# A nanobody against a methionine-rich face of an RND transporter

This site on an RND transporter from Hydrogenophaga poses a mixed chemical problem. Its strands and loops expose flexible, greasy methionines near lysines and acidic residues, so a binder must cover nonpolar surface without leaving buried charges unpaired. No experiment backs the structures or binding outcomes described here; both are predictions.

The target sequence, possibly a single domain of the protein: MHQPSSRTLQRLAARLATTVLIGSATIAHSQTAPPAPASPAASPAASLPLVAAEVRKVDLRAGKITLKHGEIPNLEMPPMTMVFVVEDAALLDQLKPGDRVKFTADKRLGSYKVLTLQRDE

The starting nanobody: EVQLVESGGGLVQTGGSLRLSCTASGSTLSGFMTGWYRQVPGTQYELVAGILSDGSTFYEDSVKGRFTISRDNAKNTLYLQMNSLKPEDTGMYYCAGDFAGTEKFSWGQGTQVTVSS

Structure prediction before any mutation:
Amino acid sequence: MHQPSSRTLQRLAARLATTVLIGSATIAHSQTAPPAPASPAASPAASLPLVAAEVRKVDLRAGKITLKHGEIPNLEMPPMTMVFVVEDAALLDQLKPGDRVKFTADKRLGSYKVLTLQRDE
Amino acid sequence: EVQLVESGGGLVQTGGSLRLSCTASGSTLSGFMTGWYRQVPGTQYELVAGILSDGSTFYEDSVKGRFTISRDNAKNTLYLQMNSLKPEDTGMYYCAGDFAGTEKFSWGQGTQVTVSS
Repeated sequence: MHQPSSRTLQRLAARLATTVLIGSATIAHSQTAPPAPASPAASPAASLPLVAAEVRKVDLRAGKITLKHGEIPNLEMPPMTMVFVVEDAALLDQLKPGDRVKFTADKRLGSYKVLTLQRDE
Repeated sequence: EVQLVESGGGLVQTGGSLRLSCTASGSTLSGFMTGWYRQVPGTQYELVAGILSDGSTFYEDSVKGRFTISRDNAKNTLYLQMNSLKPEDTGMYYCAGDFAGTEKFSWGQGTQVTVSS
């Protein structure tokens, strides 16, 4: 019938077009901004878009968090609820279902991982 | 190009069961994060059940114990067995995930599940 996300298609096109600014801009740091970018090559967490979310579940033993999140442009994800891996358990400390957070995430070694996370309230 | 085709939705009474199937072509399901997402129009997609890239499974709390996700790698098919269905389970169910050879999260066209009281 239809593709469920027109925004995914938009982001795909835009990111592909400007992607490979990686090299030379990398060091300018850090901020020329975030290259609309990009890339990476394991972009530094600070350059990834910060995304709002609501915590739906925290699993400290498994190192996972379920987030109802807004759009994640670098992953071409629409607003959705998804499970992320969190390797740094300190990021999960004191979080509870219902908390509002801002976070960055990327795909690493075949998994979707939270790289930074902070409570909104 | 990865294509995902869902089937098995339909109208069922409260307490009934359905089995959803999702067959992938253009890539394999094994080794990649795949799952079933539900949407009521005008709302966000919510992960109902998933198989993560490390093989572990996830279930939304409201479906745990009633739904079972599984994968048949030889048939390249993802399943969702839905038992003890409730009206709250009504929605469009999408198979979705990340796959080799794609730059984006891939989605099927959806299959409607309607649970009447």

Numbering runs sequentially along each chain and follows no antibody scheme. A script chose the swaps, all in the binder, and each variant was built on and compared with the best design so far, called the working design.

## The CDR1 and CDR2 contacts

The first variant was L29F/S56Y. L29 in CDR1 had no stable contact with the target, while S56 in CDR2 hydrogen-bonded to target K64. The pair was predicted to improve binding and was carried forward. Y56 hydrogen-bonded to target D59 and lay against D59, A62, K64 and V83, and binder F32 picked up target M82 and Y112. F29 made no lasting contact, so the tyrosine's broader reach was the likelier cause, although an indirect effect of F29 on CDR1 remained possible.

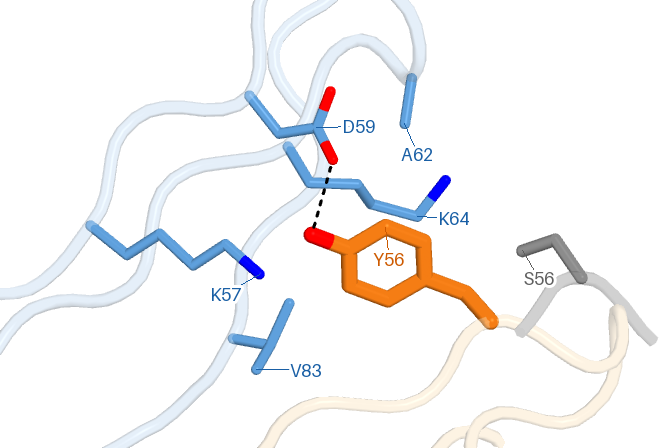
S56Y beside target D59, A62, K64 and V83, with the old side chain in gray, the new one in orange and target residues in blue. The close-ups each come from a single predicted structure, whose polar contacts are dashed; some don't hold up in repeat predictions, and the text doesn't count them.

In F32Y/D98E, the outgoing F32 had rested on target M82, V85, S111 and Y112. D98 in CDR3 had formed a salt bridge with target K107 and both touched and hydrogen-bonded to Y112. This variant scored above the working design and replaced it. Y32 kept the ring's contacts and added a hydrogen bond to the backbone of target V83, while E98 reproduced the aspartate's interactions. The added hydroxyl therefore seemed the more plausible source of the gain.

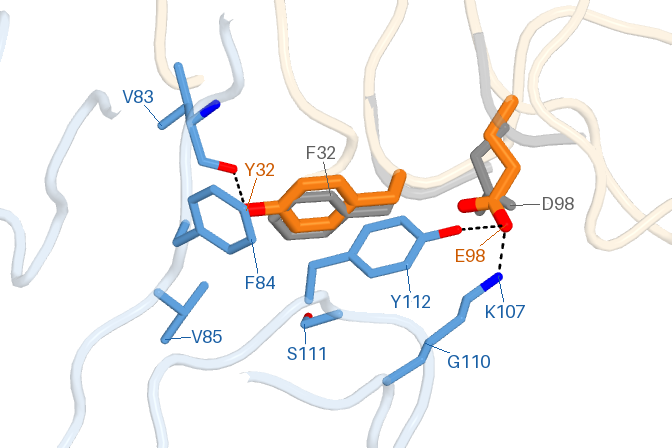
F32Y and D98E with target V83, V85, K107, S111 and Y112.

## Around the target's lysines

D54Y/E98W put aromatic rings in place of two acids: D54 in CDR2, paired with target K64, and E98, which engaged target K107 and Y112. The variant was expected to be a far weaker binder and was dropped. It could not be placed on the target with confidence. Losing both salt bridges while adding bulk was a reasonable explanation.

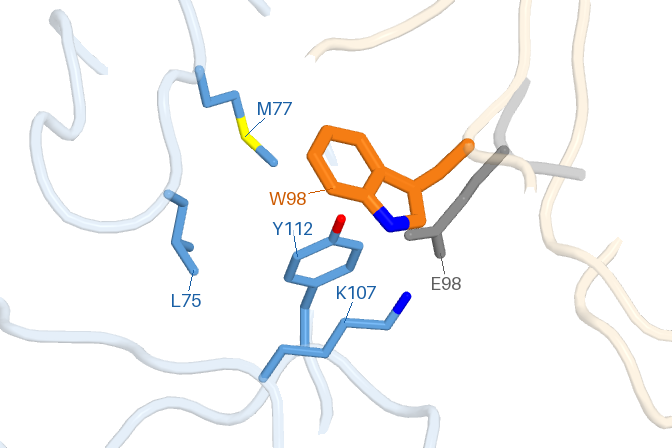
E98W overlaid on the earlier design's pose, near target L75, M77, K107 and Y112.

L52F/E98D/T102V changed a CDR2 leucine that touched target K64 and V83, shortened the acid facing target K107 and Y112, and replaced a CDR3 threonine with no persistent contact. Together the swaps were expected to enhance affinity, and all three entered the working design. F52 touched only target V83, D98 kept the glutamate's interactions, and V102 stayed off the interface. Framework Q44 gained contacts with target K68, P79 and the H69 backbone, while binder Y32, M33 and Y56 lost packing against target V83. These scattered changes did not reveal which swap helped.

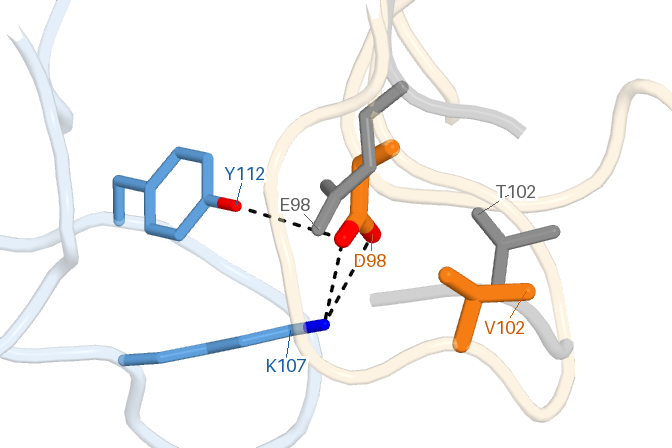
E98D and T102V, shown with target K107 and Y112.

Y32N/D98L replaced the tyrosine that bonded to the target's V83 backbone and covered V85, S111 and Y112, along with the acid paired with target K107. It scored far below the working design. N32 made no stable contact, and L98 lay against target K107, G110, S111 and Y112 without polar bonds. Asparagine probably could not fill the ring's space, and leucine offered the lysine no countercharge.

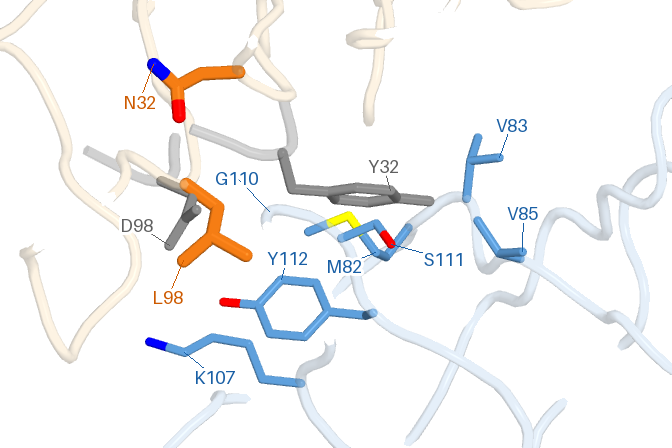
Y32N and D98L among target V83, V85, K107, G110, S111 and Y112.

## The methionine and valine surface

F52Y/F58T/F105M altered three phenylalanines. F52 had touched target V83, F58 in CDR2 had covered target T66 and V83, and F105 in CDR3 had sat among target M77, M80, M82 and Y112. The combination was predicted to impair binding severely. Y52 and M105 kept their predecessors' partners, but T58 only grazed target K57 and V83, and binder D98 lost its hydrogen bond to target Y112. Thinner packing at 58 was the most visible defect, though the other swaps may have contributed.

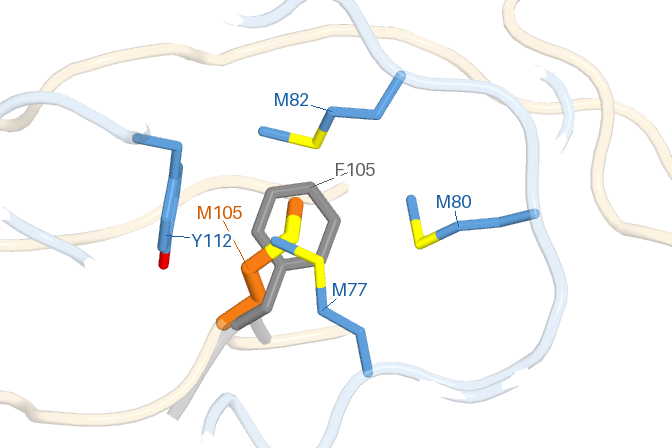
F105M against target M77, M80, M82 and Y112.

M33F/Y56S changed a CDR1 methionine lying on target M82 and reverted the tyrosine that met target D59, A62 and K64. A large reduction in affinity was expected. F33 still touched target M82, but S56 held no steady contact and the salt bridge from binder D54 to target K64 disappeared. This suggested that Y56 helped organize the surroundings of that lysine, although a cost from F33 could not be excluded.

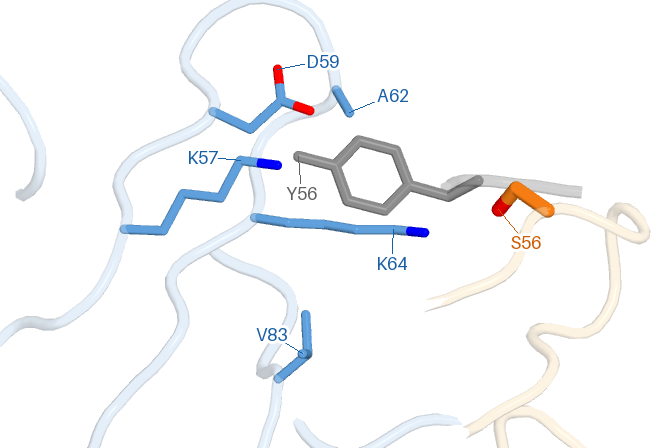
Y56S near target D59, A62, K64 and V83.

D98N/F105W neutralized the partner of target K107 and enlarged the ring among the target's methionines. It scored below the working design. N98 still touched target Y112 but made neither the salt bridge nor the hydrogen bond. W105 retained the phenylalanine's partners, while binder M33 lost target M82. The missing polar bonds probably mattered, and the larger ring may have disturbed nearby packing.

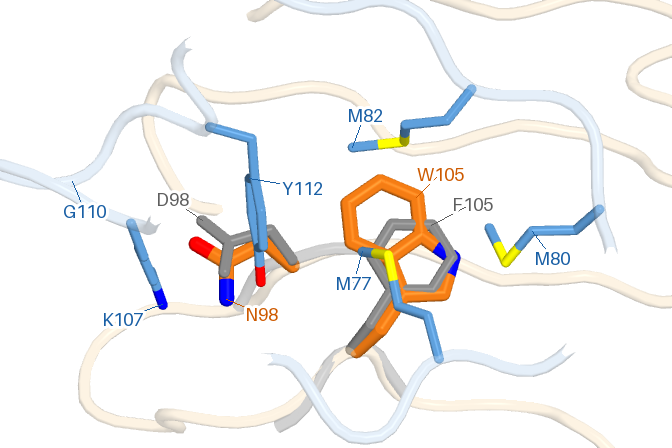
D98N and F105W with target M77, M80, M82, K107 and Y112, the old binder overlaid on the new pose.

## CDR1 and the neighboring loops

Y32D/D54W exchanged the tyrosine spanning target V83, V85, S111 and Y112 for an acid, and the acid paired with target K64 for tryptophan. The result was expected to be a much weaker binder. D32 reached only target S111. W54 leaned on target K64 and V83, and binder Y56 lost its hold on target D59 and A62. The new nonpolar contact apparently could not repay the losses in both loops.

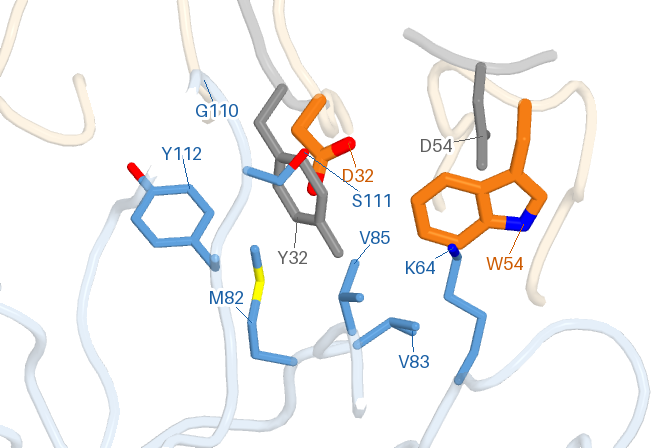
Y32D and D54W with target K64, V83, V85, S111 and Y112.

In M33I/F52V/D98W, the old residues had contacted target M82, V83 and the K107 and Y112 pair, respectively. The variant scored far below the working design. I33 touched target M82 and V83, V52 moved to target K64, and W98 reached target M77 and M82 while hydrogen-bonding to Y112. Binder E60 also gained a salt bridge to target R56. The lost pairing with target K107, the smaller residue at 52 and the loosening of binder Q44 may have outweighed these additions.

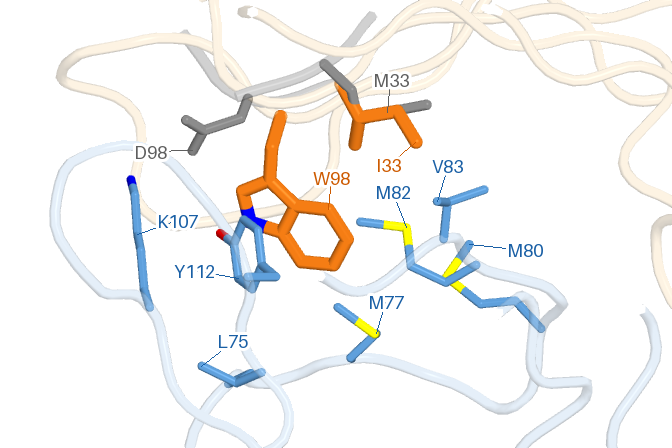
M33I and D98W beside target M77, M82, V83, K107 and Y112.

Y32P/D54N replaced the tyrosine bonded to the target's V83 backbone and the aspartate paired with target K64. It was predicted to impair binding greatly, and no reliable pose emerged. Proline may have distorted CDR1 as well as removing the aromatic ring, and asparagine could not supply a salt bridge.

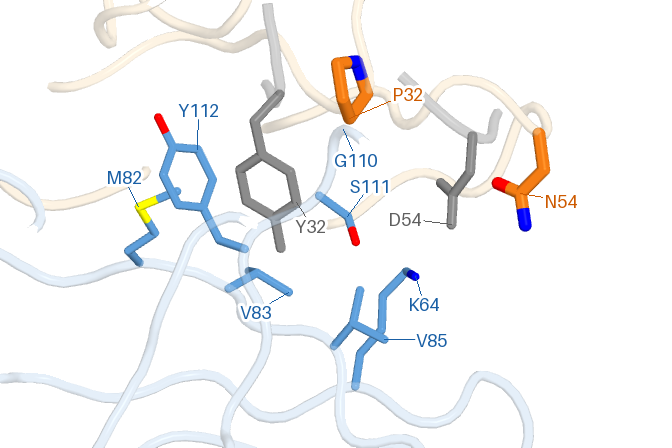
Y32P and D54N with target K64, V83, V85 and Y112.

Y32F/Y56M changed the tyrosines that hydrogen-bonded to the target's V83 backbone and to target D59. The pair was expected to reduce affinity sharply. F32 still covered target M82, V85, S111 and Y112, whereas M56 touched only target A62. Both hydrogen bonds were gone, as was the one from binder D98 to target Y112. Nonpolar bulk alone seemed insufficient, though the cost could not be divided between the positions.

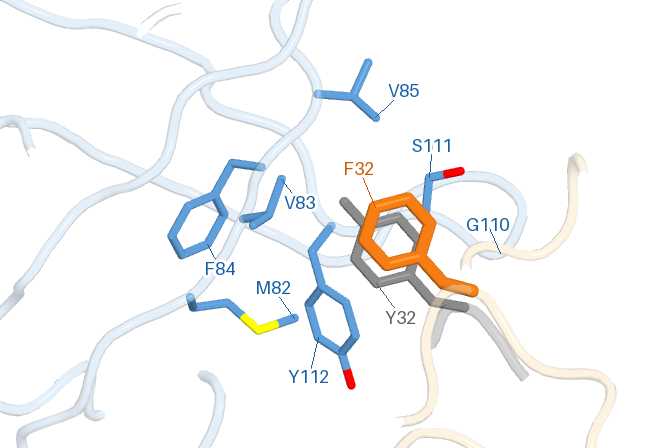
Y32F against target M82, V83, V85, S111 and Y112.

Y32H/D98Y put a smaller ring where tyrosine had covered target V85, S111 and Y112, and a phenol where aspartate had paired with target K107. It scored far below the working design. H32 merely brushed target G110. Y98 hydrogen-bonded to target K107 and touched Y112, while binder Q44 lost its contacts. Histidine probably lacked the reach, and a neutral hydrogen bond may have been a poor substitute for a charge pair.

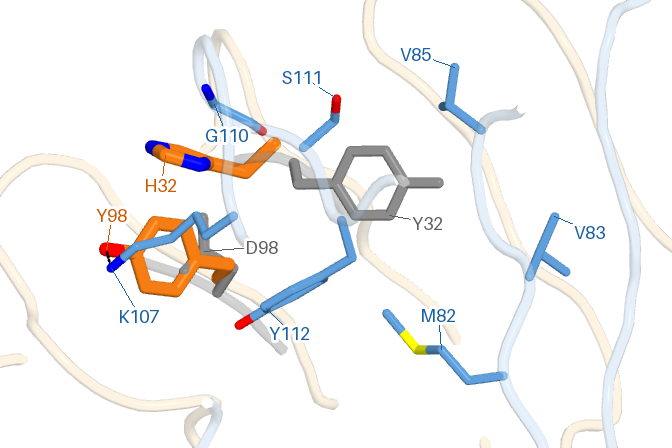
Y32H and D98Y near target V85, K107, G110 and Y112.

## The CDR2 and CDR3 flanks

Y56P/F105S replaced the ring beside target D59, A62 and K64 and the ring among target M77, M80, M82 and Y112. This variant was expected to be a far weaker binder. Its placement was too uncertain to assign contacts, but stripping aromatic surface from two separate patches was a likely cause.

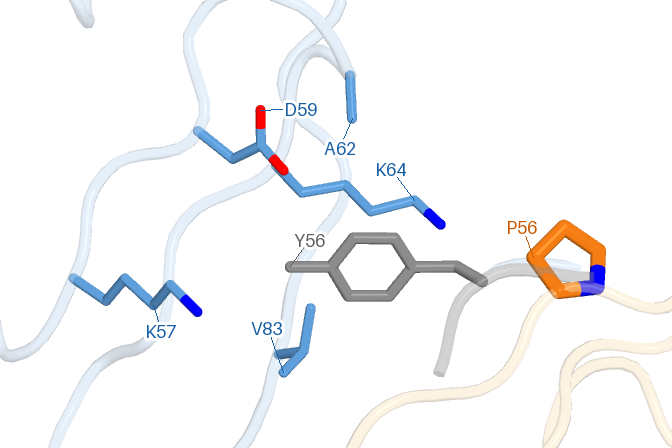
Y56P with target D59, A62, K64 and V83.

Y32R/F52K/K104Y introduced positive charges at two positions that had contacted target V83, and replaced a CDR3 lysine salt-bridged to target E76. The swaps were predicted to impair binding heavily, and gave no trustworthy complex. The new charges plausibly suited neither the nonpolar valine nor the nearby target lysines, and tyrosine could not balance the glutamate's charge.

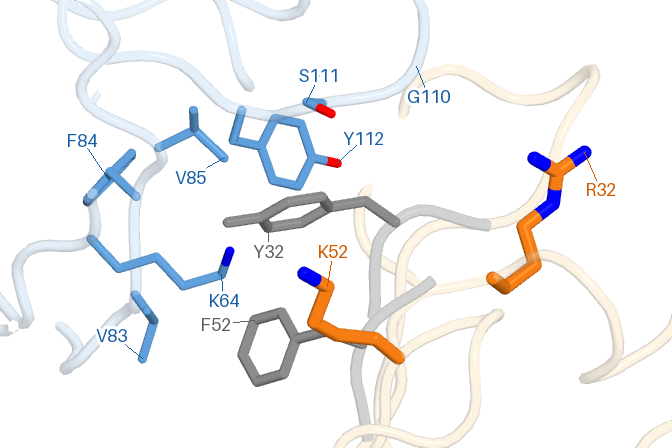
Y32R and F52K overlaid on the earlier design's pose, near target K64, V83, V85 and Y112.

K104H/F105V changed adjacent CDR3 residues, one paired with target E76 and the other seated among the target's methionines. It scored far below the working design, with no dependable binding geometry. Histidine is mostly uncharged at neutral pH and valine is short, so both interactions may have suffered.

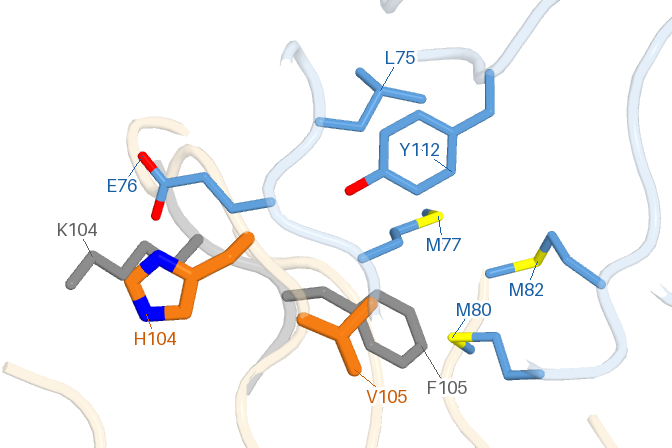
K104H and F105V overlaid on the earlier design's pose, beside target E76, M77, M80, M82 and Y112.

F52Y/D54F/F58L reworked CDR2, where F52 had touched target V83, D54 had paired with target K64, and F58 had covered target T66 and V83. It was expected to reduce affinity greatly. The pose shifted, with Y52 hydrogen-bonding to the target's V83 backbone, F54 lying on target K64 and V83, and L58 only skimming the old ring's partners. Binder M33 and Q44 also lost contacts. The missing salt bridge and looser packing probably outweighed the new bond.

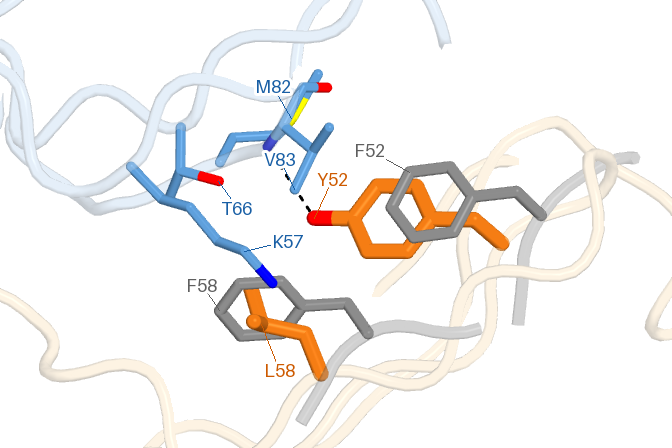
F52Y and F58L with target K57, T66, M82 and V83.

## The interface as a whole

The best design overall came from the fourth variant. It differed from the start by L29F/F32Y/L52F/S56Y/T102V, scored far above it, and had a confidently predicted interface.

Its sequence: EVQLVESGGGLVQTGGSLRLSCTASGSTFSGYMTGWYRQVPGTQYELVAGIFSDGYTFYEDSVKGRFTISRDNAKNTLYLQMNSLKPEDTGMYYCAGDFAGVEKFSWGQGTQVTVSS

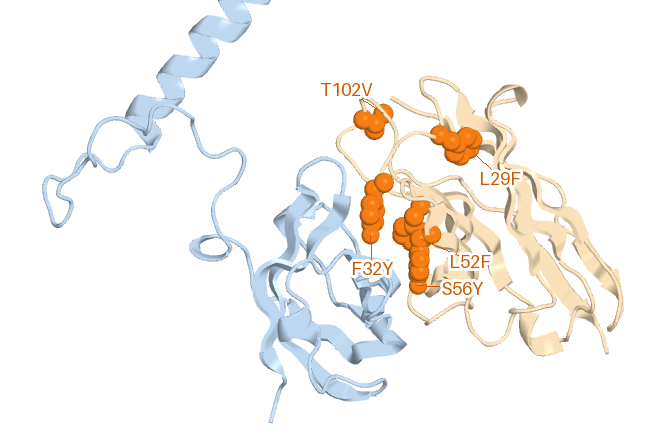
The final complex, with the target in pale blue, the binder in pale orange and side chains that differ from the start as orange spheres.

The predictions favored aromatic packing bordered by matched polar groups. Tyrosine suited binder positions 32 and 56, where it combined ring contacts with hydrogen bonds to the target's V83 backbone and D59 side chain. Phenylalanines at 52 and 58 covered target V83, and another at 105 met the methionines. Binder D54, an acid at 98 and K104 complemented target K64, K107 and E76, respectively, with aspartate and glutamate making the same contacts at 98.

Binder M33 rested on target M82, and framework Y37, Q44, Y45, L47 and W107 held the target around K68, H69 and P78 to T81. The framework was never varied, including binder K64, which remained near the like charge of target K57. F29 and V102 had no evident direct role.

Because swaps always came in groups, these preferences remained inferences. The predictions disfavored variants that traded the charge pairs for neutral or bulky residues, shrank the rings at 32, 56, 58 or 105, or put proline or a charge in place of an interface aromatic, even when new contacts appeared elsewhere.